Student: The target is a bacterial protein-tyrosine-phosphatase, with this sequence: MVNVLFVCLGNICRSPTAEGVFRDLIRREGLDTVIKTDSAGTSDWHIGEPPDHRSQEAAKRRGVDLSDLRCRQTRAEDFEEFDYVLAMDRRNHAALSVLAPKGRIDRLHMFLSFAPQLGLTEVPDPYYGAGDGFDQVLDMIETASAGLLDHIRRAHLGDGSG

The starting nanobody is: EVQLVESGGGLVQPGGSLTLSCAASGSISSIDLMAWYRQAPGKKRELVAGIDSDGNTDYMDSVKGRFTISRDNAKNSVYLQMNSLRAEDTAVYYCAAITYGIPSKSYWGQGTLVTVSS

The two are predicted to dock like this:
């Protein structure tokens, strides 16, 4: 089982969208029995809340349902439970670097490191932006999700060996 | 592997200025972010300022307009110019170097104390 955690600030926009997109991708690829997904936020401001309605609407237009997801805060134990802890931006990464137990920081990555062709380091926070920001975030997430899955296949699943 | 040595901390009066320096040993050609963090007594360590390899900077809200981060690649060094210092800026300041590879890696200095007191 390969466990993947997506992390942003509030866990209502970027990280639940990434969870939903990646969850849908692994299901379509028949890998949902060997890869597990979750998301969390670095803040406690939205614990228990569903994703932002704009994130849900944008994802729904692409056939991705986020309505079952609820915000939680990151914990140090996440670095023991998850093989991949994925930060959306440098502020998320900085908070997670402080949270990670010694010897576990090697599980921390920038999400867009899995999409180097984009030439971008960060998924921008769409919360305060103009209306098309949510679609731009989705495009980045879809690209990085495909790259992440390719990496997991090579690193953990092999070329069809088991 | 990168080792980081901070310097420039000390005692300063409110409204004063101080420049922190962070010298890196080893190769920094692949460092994606150089950053300053701080930790006040009884508080969690927090990101103060960062500068990436393209020179893009970011600052915590409470230091914007007062602090300036800069990077000198020829000297393998990063600097934090702190102006208009306030009592709440009192903390141990840490330099960090971060690579965003797979996996990401972080290198930390030992810290330098800044005390803002009248």
């Amino acid at each position: 089982m390969v466990n993947v955690l997506f992390v942003c600030l509030g866990n209502i926009c970027r990280s639940p969208t990434a969870e939903g997109v990646f969850r849908d991708l692994i299901r379509r690829e028949g890998l949902d029995t060997v890869i597990k997904t979750d998301s969390a936020g670095t803040s406690d401001w939205h614990i228990g809340e569903p994703p932002d309605h704009r994130s849900q609407e944008a994802a729904k237009r692409r056939g991705v349902d986020l309505s079952d997801l609820r915000c939680r805060q990151t914990r140090a134990e996440d670095f023991e439970e998850f093989d991949y802890v994925l930060a959306m931006d440098r502020r998320n990464h900085a908070a997670l670097s402080v949270l990670a137990p010694k010897g576990r920081i090697d599980r921390l990555h920038m999400f867009l490191s899995f999409a180097p062709q984009l030439g971008l380091t960060e998924v921008p926070d769409p919360y305060y932006g103009a209306g098309d920001g949510f679609d731009q975030v989705l495009d980045m997430i879809e690209t990085a999700s495909a790259g992440l899955l390719d990496h997991i296949r090579r690193a953990h699943l092999g070329d069809g060996s088991g | 592997e990168v080792q980081l040595v901070e310097s420039g901390g000390g005692l300063v009066q409110p409204g004063g200025s101080l420049t922190l320096s962070c010298a890196a040993s080893g190769s920094i050609s692949s460092i994606d972010l150089m950053a300053w963090y701080r930790q006040a007594p009884g508080k969690k360590r927090e990101l103060v300022a960062g500068i990436d390899s393209d020179g893009n900077t970011d600052y915590m809200d409470s230091v914007k307009g007062r602090f300036t981060i800069s990077r000198d690649n020829a000297k393998n060094s990063v600097y934090l110019q702190m102006n208009s210092l306030r009592a709440e800026d009192t903390a141990v300041y840490y330099c960090a170097a971060i690579t965003y590879g797979i996996p990401s890696k972080s290198y930390w200095g030992q810290g330098t104390l800044v005390t803002v007191s009248s």

Every structure and binding outcome here comes from prediction rather than measurement.

What happens with L to Y at position 33 together with Y to W at position 100?

Tutor: Predicted binding is stronger, and this variant becomes the parent sequence. In the binder's CDR1, L33 only grazes target R90, whereas Y33 packs against it, as a flat ring readily does with arginine. In CDR3, W100 keeps the old tyrosine's contacts with target H93, M110 and T121 and adds R90, but loses a backbone hydrogen bond to S113. Binder D58 moves its salt bridge from target R91 to R90, and binder I98 settles against target H93. The substitutions arrive together, so neither can take the credit alone.

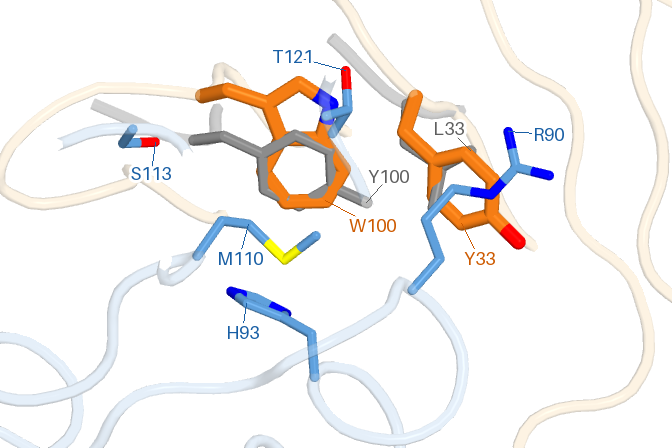
L to Y at position 33 and Y to W at position 100, with old side chains gray, new ones orange, and target R90, H93, M110, S113 and T121 blue. These views use one predicted model apiece and draw its polar contacts as dashes; the text goes by what most predictions agree on, which may be fewer bonds.

Student: What about I to P at position 102 with P to Y at position 103?

Tutor: That pair makes predicted binding much weaker, so the parent sequence stays. In its CDR3, I102 rests on target S113 and F114, while P103 lightly touches target D106 and H109. The variant has no reliable placement on the target. Proline restricts the backbone, so moving it along by one residue may reshape the loop.

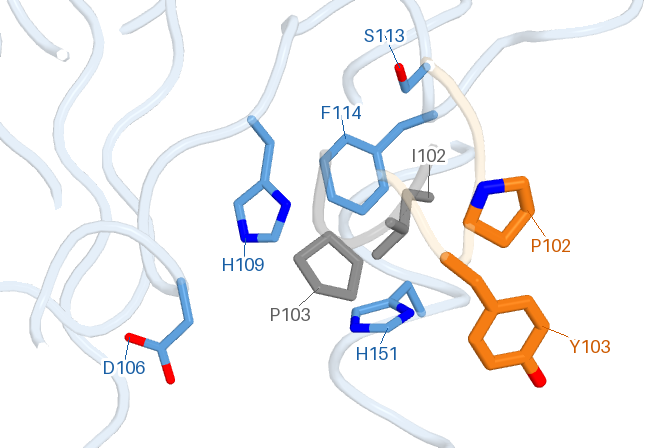
I to P at position 102 and P to Y at position 103, overlaid on the parent's pose near target D106, H109, S113 and F114.

Student: And Y to R at position 59 with G to I at position 101?

Tutor: Predicted binding is far weaker, and neither is kept. In the parent's CDR2, Y59 hydrogen-bonds through its backbone to target R91, and in CDR3, G101 brushes target H109 and S113. The variant's contacts are uncertain. An arginine might be repelled by target R91, or isoleucine might crowd a turn that needs glycine, but the pair cannot separate these ideas.

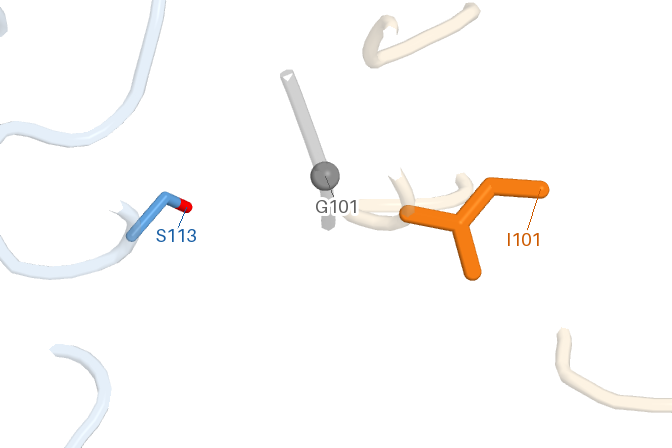
G to I at position 101, overlaid on the parent's pose beside target S113.

Student: How does P to Y at position 103 do alone?

Tutor: It gives much weaker predicted binding, so proline stays. The light contact with target D106 and H109 gives way to a complex that cannot be modelled with confidence. This substitution is therefore damaging even with binder I102 intact. Since the proline touches so little, its value may lie in shaping CDR3.

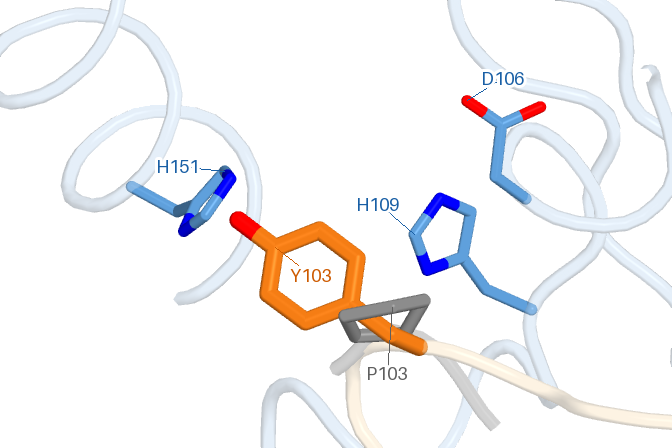
P to Y at position 103, with target D106, H109 and H151.

Student: What does D to W at position 58 do?

Tutor: Predicted binding weakens sharply, and the parent sequence is unchanged. D58 in the binder's CDR2 forms a salt bridge with target R90. Tryptophan removes that negative charge and adds bulk, and no dependable binding arrangement emerges. Either change could be responsible.

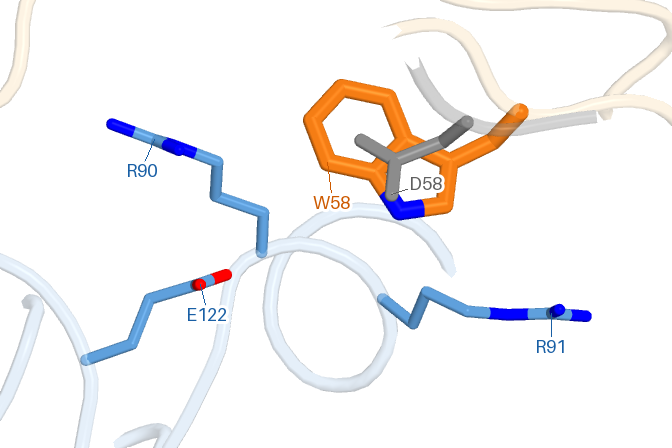
D to W at position 58, with target R90, R91 and E122.

Student: Suppose we combine D to Y at position 52 with N to W at position 56?

Tutor: The result is much weaker predicted binding, and both are dropped. In the parent's CDR2, D52 also makes a salt bridge with target R90, which binder N56 only just reaches. With two large aromatic residues there, the binder finds no convincing position. Losing the charge pair is a plausible cause, though this variant does not isolate it.

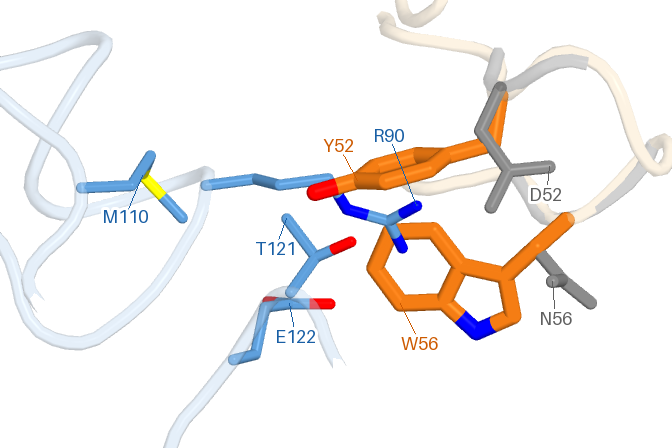
D to Y at position 52 and N to W at position 56, overlaid on the parent's pose near target R90, M110, T121 and E122.

Student: How about I to L at position 98 with W to F at position 100?

Tutor: Predicted binding is far weaker, so the parent sequence stands. Its I98 lies against target H93, and its W100 against target R90, H93, M110 and T121. Both CDR3 replacements remain hydrophobic, yet the variant cannot be placed reliably. Shape may matter more than hydrophobicity here, but it is unclear at which position.

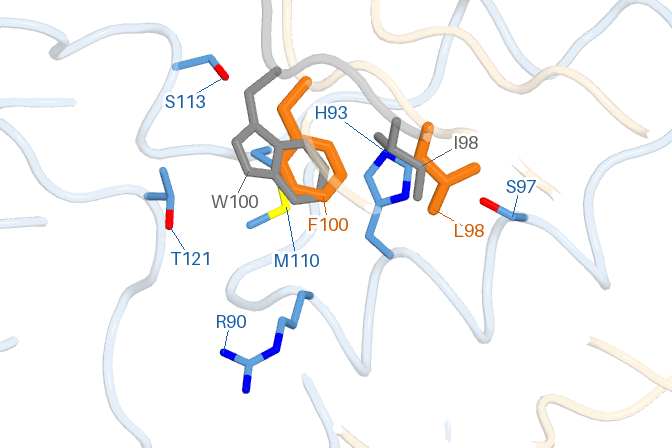
I to L at position 98 and W to F at position 100, with target residues including R90, H93, M110 and T121.

Student: What about N to W at position 56 by itself?

Tutor: Predicted binding is weaker, and asparagine is retained. The tryptophan packs against target R90, which asparagine hardly touches, while binder D58 switches its salt bridge from target R90 to R91. The added packing may not make up for the disturbance around that arginine. The loss is smaller than with the earlier pair, suggesting that the substitution at position 52 adds harm there.

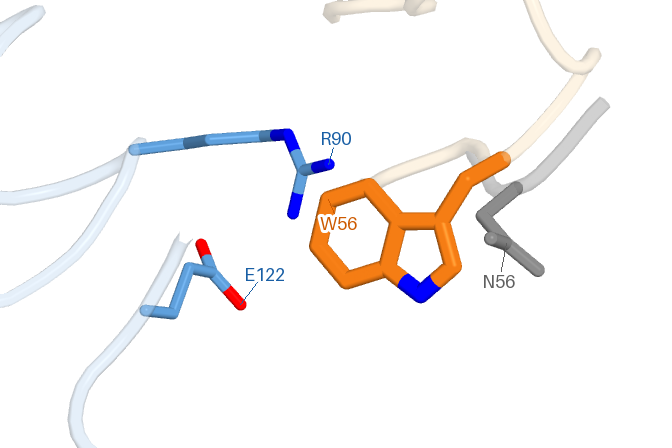
N to W at position 56, with target R90 and E122.

Student: And P to L at position 103?

Tutor: Leucine leaves predicted binding much weaker and is not kept. The parent's proline skims target D106 and H109, while the variant yields no trustworthy contacts. Both an aromatic and an aliphatic replacement fare poorly, which fits a role for proline's constrained backbone.

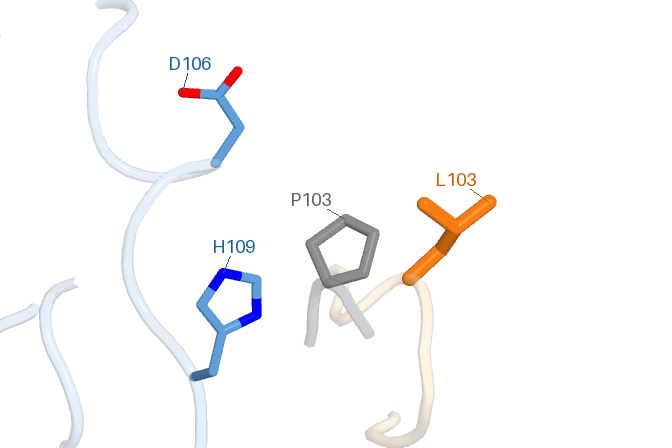
P to L at position 103, overlaid on the parent's pose near target D106 and H109.

Student: What happens with W to T at position 100?

Tutor: Predicted binding is much stronger, and this becomes the parent sequence, with Y33 carried along. Where tryptophan packs against target R90, H93, M110 and T121, threonine makes no consistent contact, and the binder shifts on the target. Binder D32 gains a salt bridge with target R90, binder D58 trades target R90 for R91, and binder I98 reaches target M110. The backbone hydrogen bond from binder Y59 to target R91 goes, as does the packing of binder I102 on target S113. The small residue probably helps indirectly, by letting the rest of the interface settle differently.

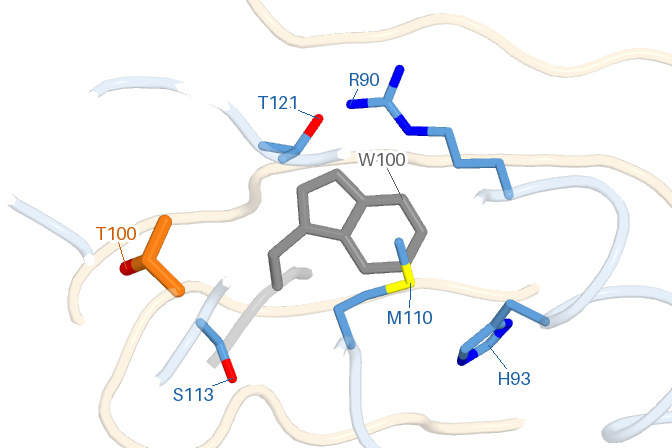
W to T at position 100, with target R90, H93, M110, S113 and T121.

Student: From that parent, what does I to L at position 102 do?

Tutor: It makes predicted binding far weaker, so isoleucine stays. Binder I102 sits against target F114 and P116, whereas leucine keeps only F114. Binder R45 also loses target V98, although binder D52 and S104 gain packing on target R90 and M110, respectively. Isoleucine branches closer to the backbone and may fit this helical patch better, but the contacts do not fully explain so large a loss.

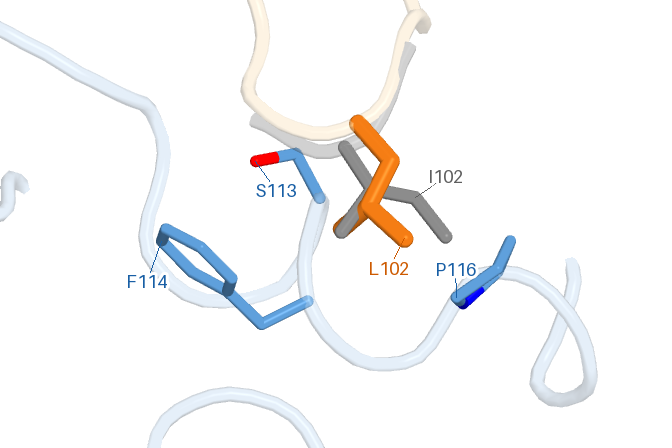
I to L at position 102, with target S113, F114 and P116.

Student: How does D to Y at position 52 fare alone?

Tutor: Predicted binding is much weaker, and aspartate is retained. Tyrosine cannot make its salt bridge with target R90, and no reliable complex is predicted. Together with the earlier pair, this suggests that the position needs a small acidic side chain.

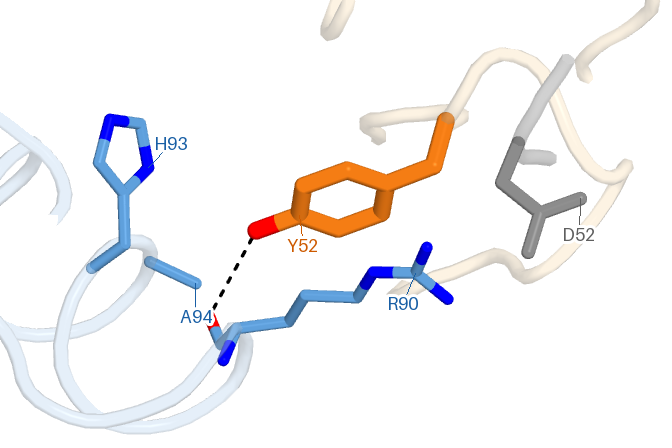
D to Y at position 52, with target R90, H93 and A94.

Student: And I to W at position 98?

Tutor: Far weaker predicted binding follows, and the parent sequence is unchanged. Binder I98 nestles against target H93 and M110, while the variant's placement is uncertain. The indole ring may be too large for that space.

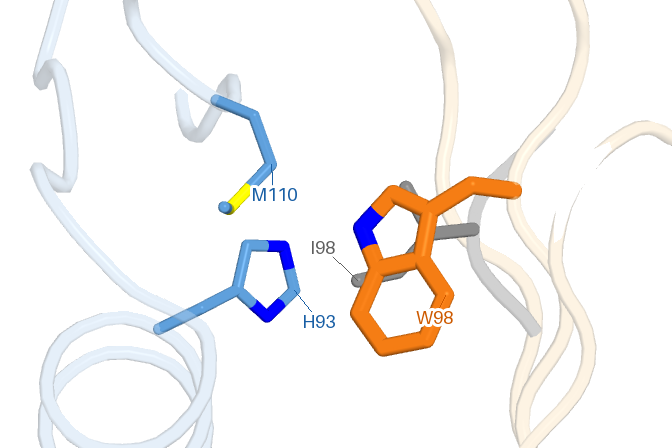
I to W at position 98, with target H93 and M110.

Student: What about Y to L at position 33 with P to Y at position 103?

Tutor: Predicted binding is much weaker, so neither carries forward. In this parent, binder Y33 packs against target R90, and binder P103 now against target H109 and F114. The variant has no dependable pose. Tyrosine at position 103 is harmful alone in the previous parent, so this result cannot tell us how much Y33 contributes.

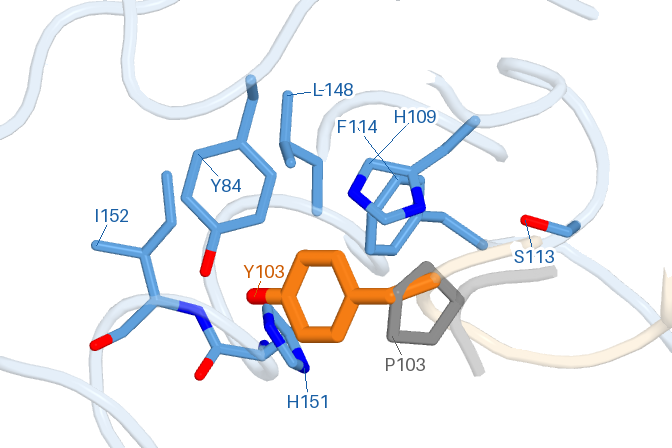
P to Y at position 103, overlaid on the parent's pose among target residues including H109, S113, F114 and H151.

Student: How about G to R at position 101 with S to L at position 104?

Tutor: Together they give far weaker predicted binding and are set aside. Binder G101 scarcely meets target S113, but binder S104 hydrogen-bonds through its backbone to target H109 and S113, and also bonds to the backbone of target M110. The variant cannot be positioned with confidence. Leucine lacks serine's hydroxyl, and arginine lacks glycine's backbone freedom, so either could upset this network.

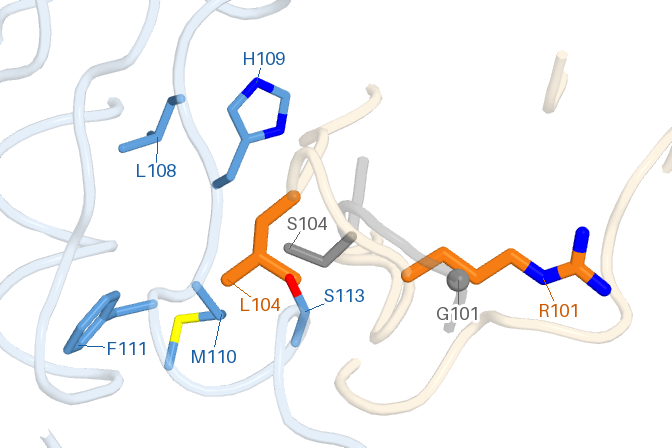
G to R at position 101 and S to L at position 104, overlaid on the parent's pose near target L108, H109, M110, F111 and S113.

Student: And P to A at position 103?

Tutor: Predicted binding is again much weaker, and proline remains. Its ring lies against target H109 and F114, whereas alanine gives no credible bound arrangement. Since a small replacement fares poorly too, excess bulk is unlikely to be the whole story. Proline probably supplies the loop's shape as well as packing.

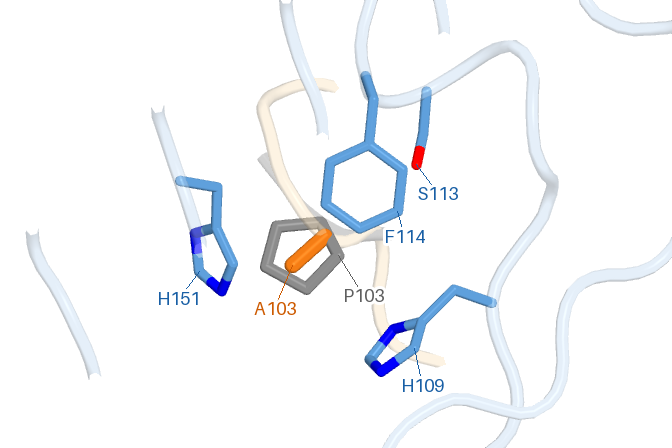
P to A at position 103, with target H109, S113, F114 and H151.

Student: Which variant ranks best overall?

Tutor: The one that differs from the start by L to Y at position 33 and Y to T at position 100. Its predicted binding is much stronger than the starting nanobody's, and its interface is modelled with confidence. Its sequence is: EVQLVESGGGLVQPGGSLTLSCAASGSISSIDYMAWYRQAPGKKRELVAGIDSDGNTDYMDSVKGRFTISRDNAKNSVYLQMNSLRAEDTAVYYCAAITTGIPSKSYWGQGTLVTVSS

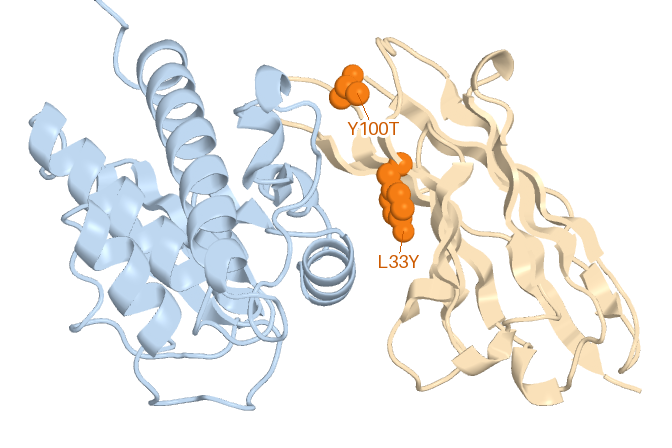
The whole final complex, with the target pale blue, the binder pale orange and the side chains that differ from the start as orange spheres.

Student: So what does this target want from a binder?

Tutor: The predictions favor acidic side chains facing the target's helical arginines: binder D32 and D52 for target R90, and binder D58 for target R91. Binder Y33 also packs on target R90, though its separate contribution is untested. The framework adds packing that no variant probes, with binder Y37, R45 and L47 covering target A94 and V98, and binder W108 meeting target S97 and I105.

In CDR3, they favor isoleucine at position 98 against target H93 and M110, isoleucine at 102 against target F114 and P116, and proline at 103 against target H109 and F114. Serines at 104 and 106 supply hydrogen bonds, the latter to target H93. At position 100, small threonine is preferred to tryptophan, despite making no steady contact.

They argue against exchanging the CDR2 aspartates for aromatic residues, putting tryptophan at position 56 or 98, or replacing the proline at 103. Even a conservative substitution such as I to L at position 102 can leave predicted binding much weaker.